# Interface mutations in a minibinder against a Streptomyces DUF559 protein

The starting design is a 93-residue minibinder that lays helices 1 and 4 against a DUF559 domain-containing protein from Streptomyces. All structures and changes in binding described here are computed, not measured.

Target sequence: MNPNTPKTPLPPLPRTGDDRFREALRYARAEAMLTGLAALSLHRFTAAPPAGLIDRVDVLVPRARRLRSTGRVRVVRSAEPPQPAEIDGFPVAPVPRALADAVAALTDPGTVRRLLTEAVSGGHCEPAAVVRELNRARLLNRPHVVDAVDALLAEGRSLAEDRLYAMVREFALPDPLWNVDLRLPGGPHLGGLDAYWPDQAVAVELDTRAPRQDDDALWSEYTRKREHLERLGITVVHLTPRKLREAMDQQAAVVRTALMAASDRQPAAYVVVLPR

Starting design: MDEYEEFFEYLEESAPTYARRYLRHPDDEEIGELLEEFDEVFDNNPPGGDFDIDELRRVFKKFNPDFDDDDGLDRFFENLKRLFNYYQRYLAR

Predicted starting complex, target first:
């Protein structure tokens, strides 16, 4: 690869965004992929600028490459380049990596927030994958990035809750109590539940946890909560947002099986229901 | 009847939040009136009865006639109905 940019005036910008992407990849040559805002535009992010408005195209190359950024091409290096996707004939970074590369170069908190929220609301990827890439890029020390991650996690939870409601209705499951906390009479709290069928003593918890930071205390709390509920005769079904999105019918069948099995079990202990 | 107390405590703890979210700036007096209307709905429905959550929706519309239906509010009304019926199974114990 020629490490020098031309010293002469740059030629006029290409007329289409696709031409600019092709030029950036020609400059970067082998083993390059589009990343950053260019990749997000190809992934159809509405919060990303249209391809024609992207003045400087981000390309991701292996770290060993001695390639310099130019006025039109920003070079991002990676020791472990991701597997590219092919979009419109372009090699393109996966969404979580493209987001991290874009966020690294952006200073506007509003744009960062919209991009991260859209990653989830648009069904592009799981929140955990985005948080992992931001952590690898050491972007979680920026307050506006942390704020945007909180918004992304809230969006992911909201979508999962809506899908859970839709699943119960669409598959004609009995109606549960939604979003409740349980307590023993005169005793300790047992924890919150996303759905609870008191007659069958079946509970659903959505697993919307942020990517682990190796917090064993939090994992121990989940296990203790489940064990307490099961000792009381309450069956706990854990569902993930991904399974609700990709295999809702299978999740409905799991819950239906648990509800049907209730007729063969001894009655659960009496619990007090609290609002959550 | 401790189970009736549990239900009405749930109602008193939860309904003001929904009133503040869905009604036009209710004051404490209006929230109290809403709670009395909800109490009357449940008092008029016998154990094991099958009242329509529209009775609860009509109470909300009394305080905000322009109120549009909302899935979250309907889920709350269904929680109230199901919890009321659940607790009534323990009244004879």

On binder helix 1, Y10, E13 and S14 gather around target P275. Helix 4 runs past target W178, L177 and Y270, with binder R82 and R89 forming salt bridges to target D175 and D199. Below, residues numbered up to 93 are the binder's and all higher ones are the target's. Each candidate is compared with the parent sequence, the best design at that point.

## 1. R75E

R75, on helix 4, rests against target Y165 and W178. R75E makes predicted binding far worse. The candidate cannot be placed reliably, possibly because the reversed charge is repelled by nearby target D162.

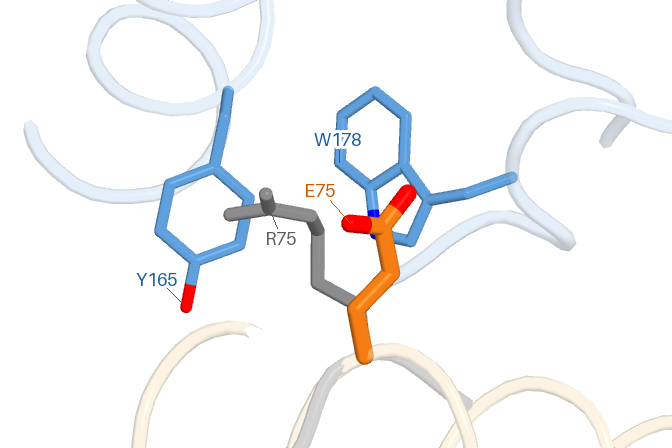
R75E, with the old side chain in gray, the new one in orange, and target Y165 and W178 in blue. Dashes in these pictures mark polar contacts in a single prediction; a bond that most other predictions lack is treated as absent in the text.

## 2. L83I

L83, on helix 4, contacts target L177 and V273. The L83I mutant should bind more avidly than the parent sequence, and replaces it. In a shifted pose, I83 meets L177, V180, L274 and P275, while binder Y10 gains a hydrogen bond to target D181. Branching nearer the backbone may suit this hydrophobic patch.

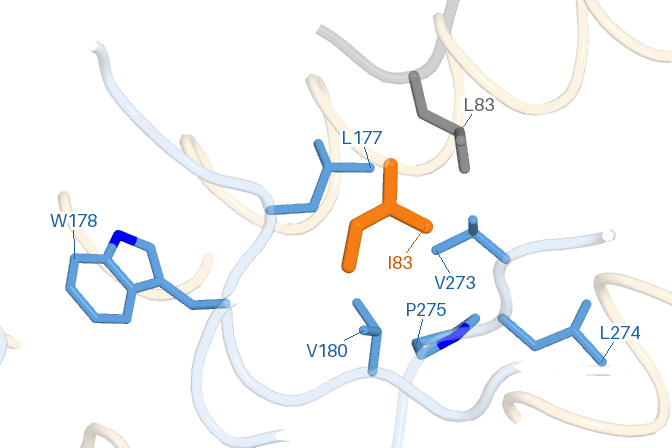
L83I among target L177, V180, V273, L274 and P275.

## 3. E3L

E3, on helix 1, has no persistent target contact. With E3L in place, the binder is predicted to bind more loosely. Leucine finds no partner either, and binder Y10 and Y18 lose target D181 and R276, suggesting an indirect effect.

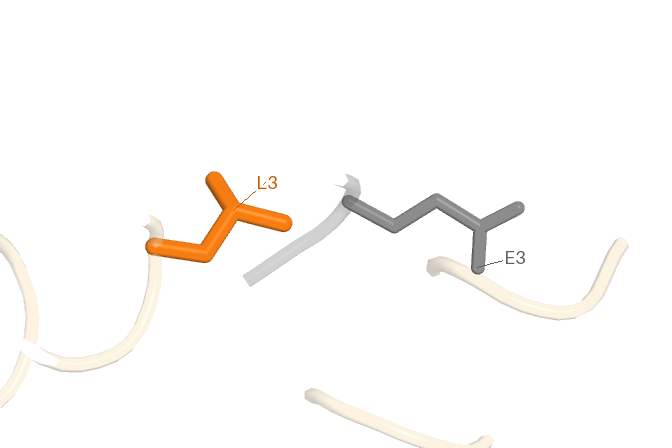
E3L, with no target residue near enough to draw.

## 4. Q88M

Q88, on helix 4, does not steadily engage the target. The Q88M candidate is computed to bind more strongly and becomes the parent sequence. M88 also stays off the target, so its contacts do not explain the gain. The pose shifts, bringing binder E6, Y10 and E13 against V272, V273 and P275, while Y10 releases D181.

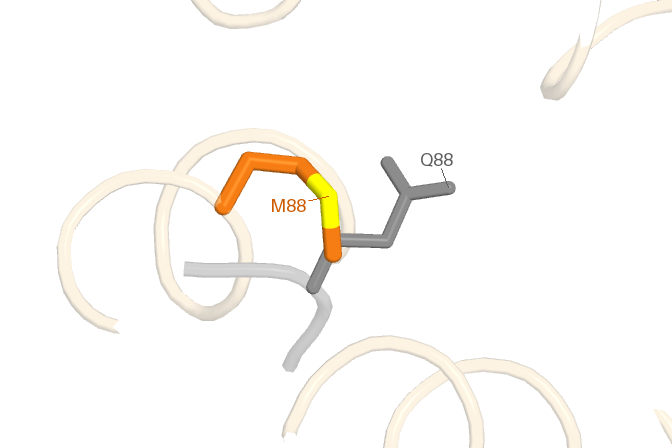
Q88M, with no target residue in range.

## 5. S14N

S14, on helix 1, lies against target P275. S14N makes modelled binding much worse. The binder shifts, and both N14 and its neighbor E13 lose P275. A small side chain may be needed for the helix to sit close to the proline ring.

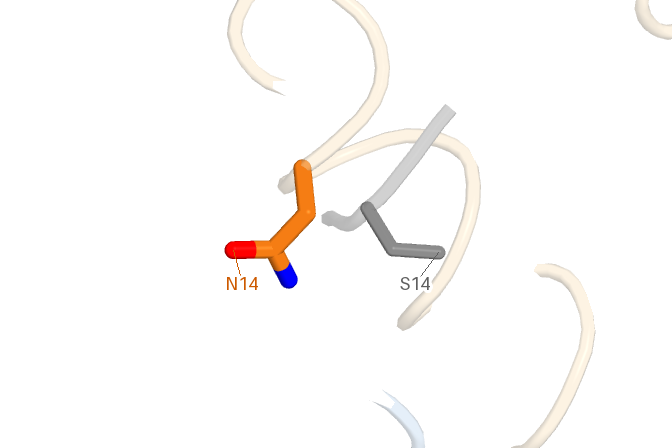
S14N, shown without target residues.

## 6. R89H

R89, on helix 4, forms a salt bridge with target D199. The R89H mutant should bind far less avidly than the parent sequence. The bridge disappears and the pose moves, probably because histidine is shorter and mostly uncharged.

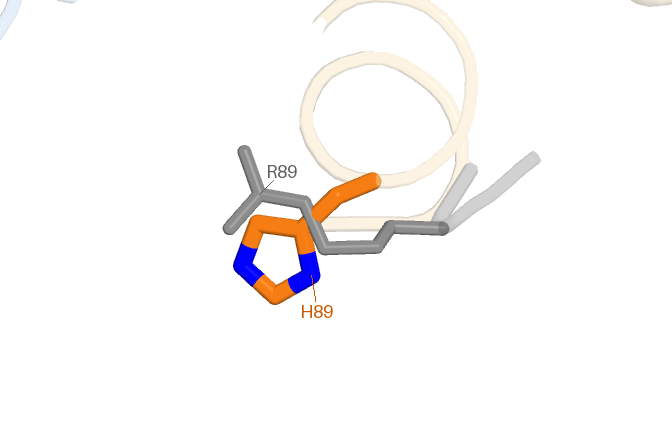
R89H, with no target residue close enough to show.

## 7. Y86L

Y86, on helix 4, contacts target L177, P198, Y270 and V273 and hydrogen-bonds to the V271 backbone. Once Y86L is introduced, the binder is expected to bind far more loosely. In an altered pose, leucine keeps only P198 and V273, suggesting that the broad ring, its hydroxyl or both matter.

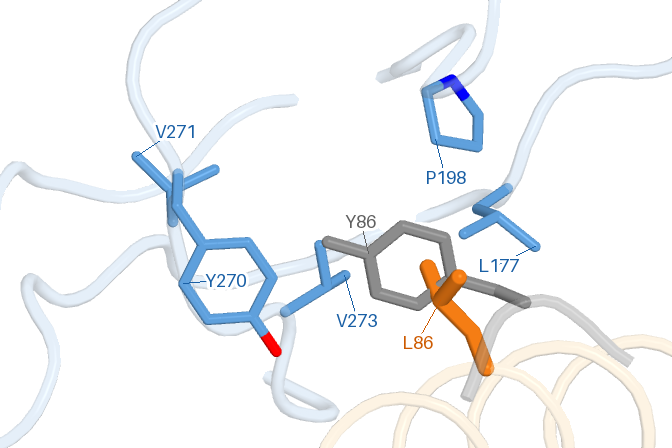
Y86L with target L177, P198, Y270, V271 and V273.

## 8. E3V, N79E and Y90F

In the current parent sequence, E3 and Y90 both touch target Y270, while N79 on helix 4 contacts W178 and hydrogen-bonds to its backbone. The combined mutant is predicted to bind far more weakly. No dependable pose emerges. Losing the N79 amide is a plausible cause, but the mutations cannot be separated here.

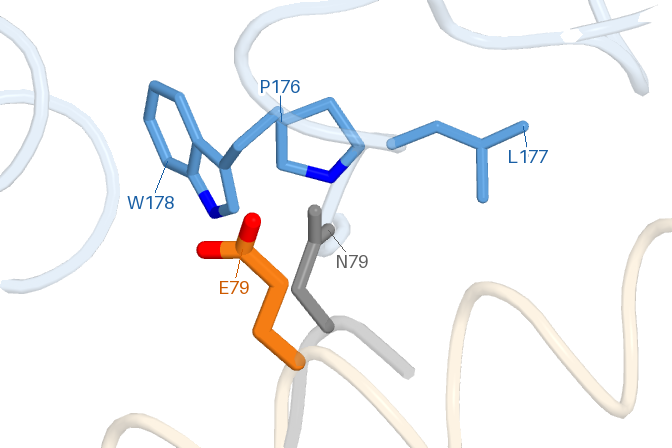
N79E beside target P176, L177 and W178.

## 9. Y86R

Y86 spans the patch around target L177 and Y270 and bonds to the V271 backbone. Y86R makes computed binding far worse. The pose changes and arginine, like leucine, retains only P198 and V273. Length and hydrogen-bond donors apparently cannot replace the tyrosine ring.

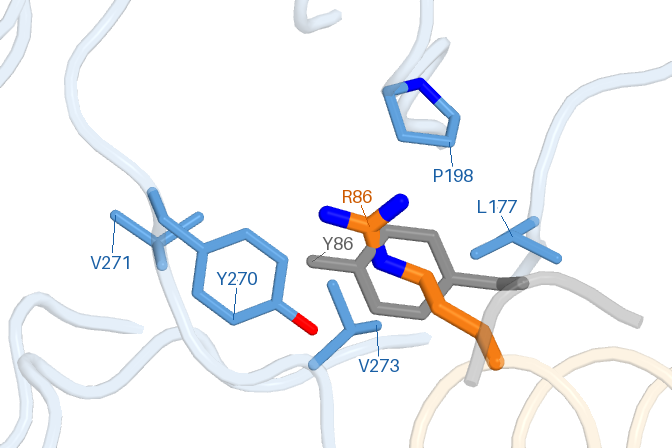
Y86R with target L177, P198, Y270, V271 and V273.

## 10. N79Y

N79 sits against target W178, hydrogen-bonded to its backbone. The N79Y mutant should bind much less avidly than the parent sequence. Its placement is uncertain, but tyrosine is probably too bulky for a site where a short amide reaches the main chain.

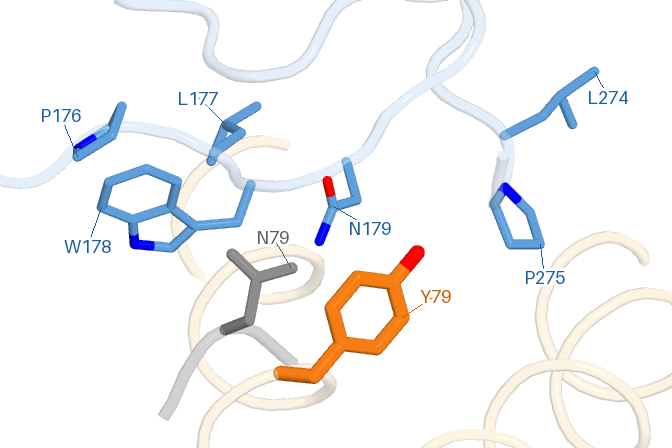
N79Y near target L177, W178, N179, L274 and P275.

## 11. E9Y, R82K and Y90N

E9 on helix 1 grazes target R183, while on helix 4 R82 pairs with D175 and Y90 contacts Y270. With these mutations, the binder is predicted to hold far more loosely. Y9 reaches L274, but K82 touches D175 without a salt bridge and N90 only brushes Y270. Either loss could contribute, and neither is isolated.

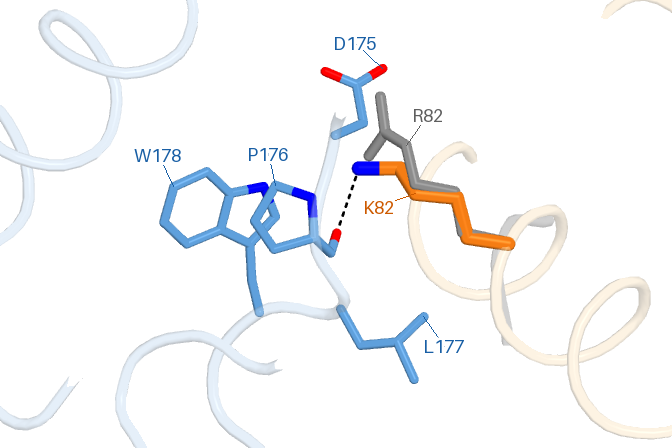
R82K beside target D175, P176, L177 and W178.

## 12. E3D, E6F and R82F

E3 touches target Y270, E6 pairs with R183 and contacts V272, and R82 pairs with D175. This candidate is computed to bind far more weakly than the parent sequence. It has no trustworthy pose. Phenylalanine can form neither salt bridge, although no single mutation can be blamed.

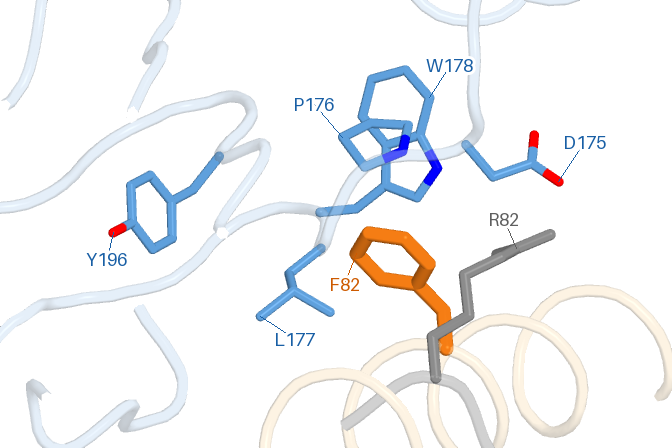
R82F near target D175, L177, W178 and Y196.

## 13. Y90I

Y90, near the end of helix 4, leans on target Y270. Y90I makes predicted binding much worse. I90 loses that contact, and binder E13 and S14 leave P275 as the pose shifts. The short, branched side chain may lack the necessary reach.

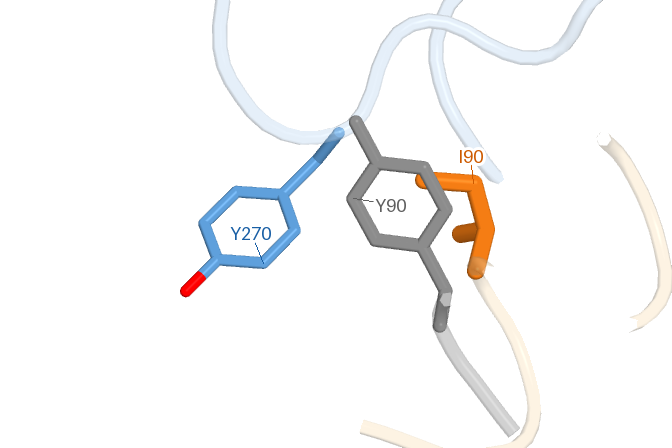
Y90I and target Y270.

## 14. R75K

In the parent sequence, R75 forms a salt bridge with target D162 and lies against Y165. The R75K mutant should bind far less avidly. Lysine holds neither partner, and the binder moves. Positive charge alone seems insufficient, perhaps because arginine's flat guanidinium group can serve both a carboxylate and a ring.

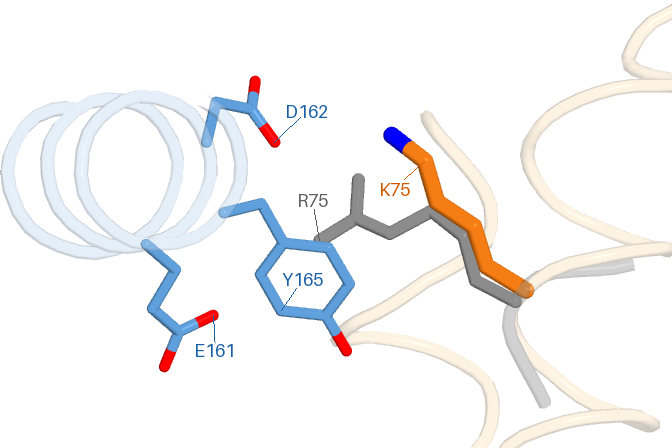
R75K with target E161, D162 and Y165.

## 15. Y90P

Y90 links the end of helix 4 to target Y270. With Y90P in place, the binder is expected to bind much more loosely. P90 makes no lasting contact, and binder Y86 and Y87 also lose Y270 in a shifted pose. Proline probably distorts this helical turn.

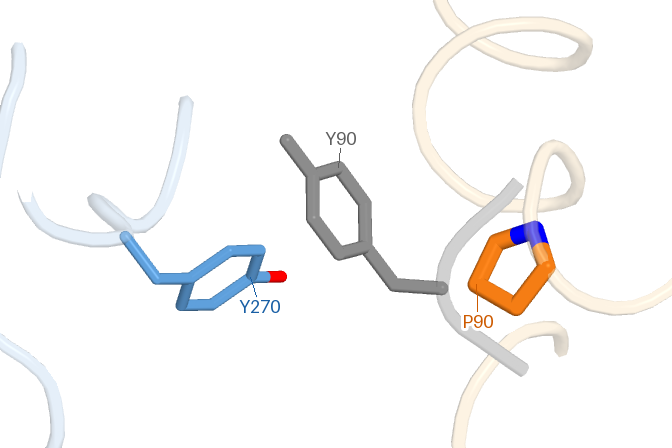
Y90P and target Y270.

## 16. I83V

I83 contacts target L177 in the parent sequence. The I83V candidate is modelled as binding far more weakly. Valine still touches L177, so the contacts do not explain the drop, though it may fill the site less completely.

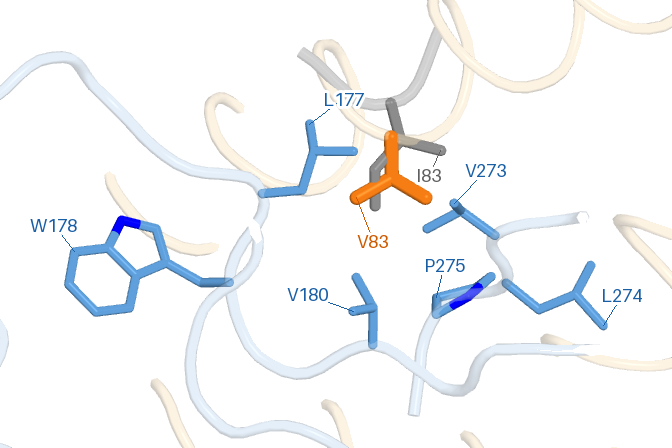
I83V among target L177, V180, V273, L274 and P275.

## 17. E6L, H25E and Y90E

E6 pairs with target R183 and touches V272, loop residue H25 has no regular partner on the target, and Y90 contacts Y270. Together, the mutations make predicted binding better, and all are kept. L6 retains V272 without the salt bridge, E25 stays off the target, and E90 still meets Y270. Binder E3 gains a hydrogen bond to Y270, while Y87 loses contact with it. Leucine may suit the nonpolar V272, but the credit cannot be divided.

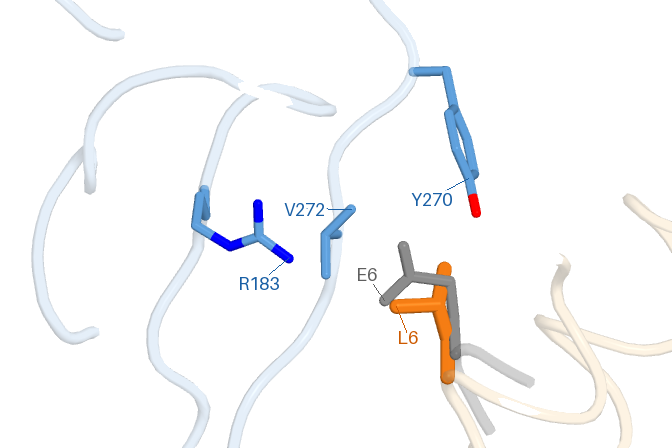
E6L with target R183, Y270 and V272.

## The final design and what the target favors

The best design carries E6L, H25E, L83I, Q88M and Y90E. It has a confidently modelled interface and is predicted to bind far better than the starting design.

Final sequence: MDEYELFFEYLEESAPTYARRYLREPDDEEIGELLEEFDEVFDNNPPGGDFDIDELRRVFKKFNPDFDDDDGLDRFFENLKRIFNYYMRELAR

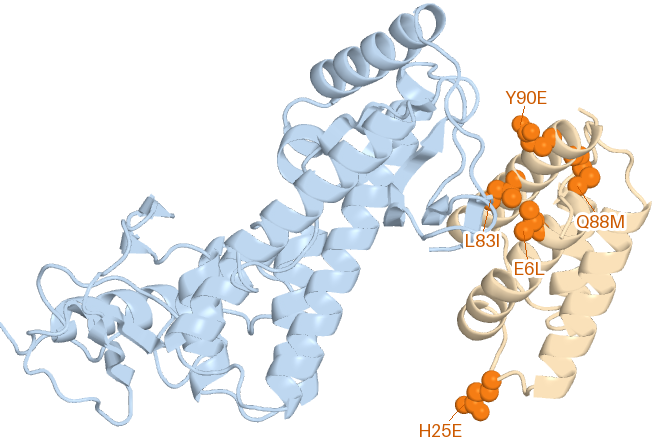
The final complex, with the target in pale blue, the binder in pale orange and side chains that differ from the start as orange spheres.

The predictions favor a helix 4 with a hydrophobic center flanked by polar anchors. At the center, isoleucine at 83 suits the target L177 patch better than leucine or valine, and tyrosine at 86 combines broad packing with a backbone hydrogen bond. Binder Y87 also bonds to the target backbone, at V273, but is untested. The favored anchors are arginine at 75 for target D162 and Y165, a compact asparagine at 79 for the W178 backbone, and arginine at 89 for D199. Arginine at 82, facing D175, probably belongs with them, although it is changed only alongside other mutations.

On helix 1, the predictions favor a small residue at 14 against target P275 and accept leucine at 6 against V272. Position 90 appears to need a side chain that reaches Y270, as tyrosine does and as glutamate does in the final combination. The changes to avoid are replacing the anchoring arginines, even with lysine at 75, enlarging 14 or 79, trimming 83, removing the tyrosine at 86, and placing leucine at 3 or isoleucine or proline at 90.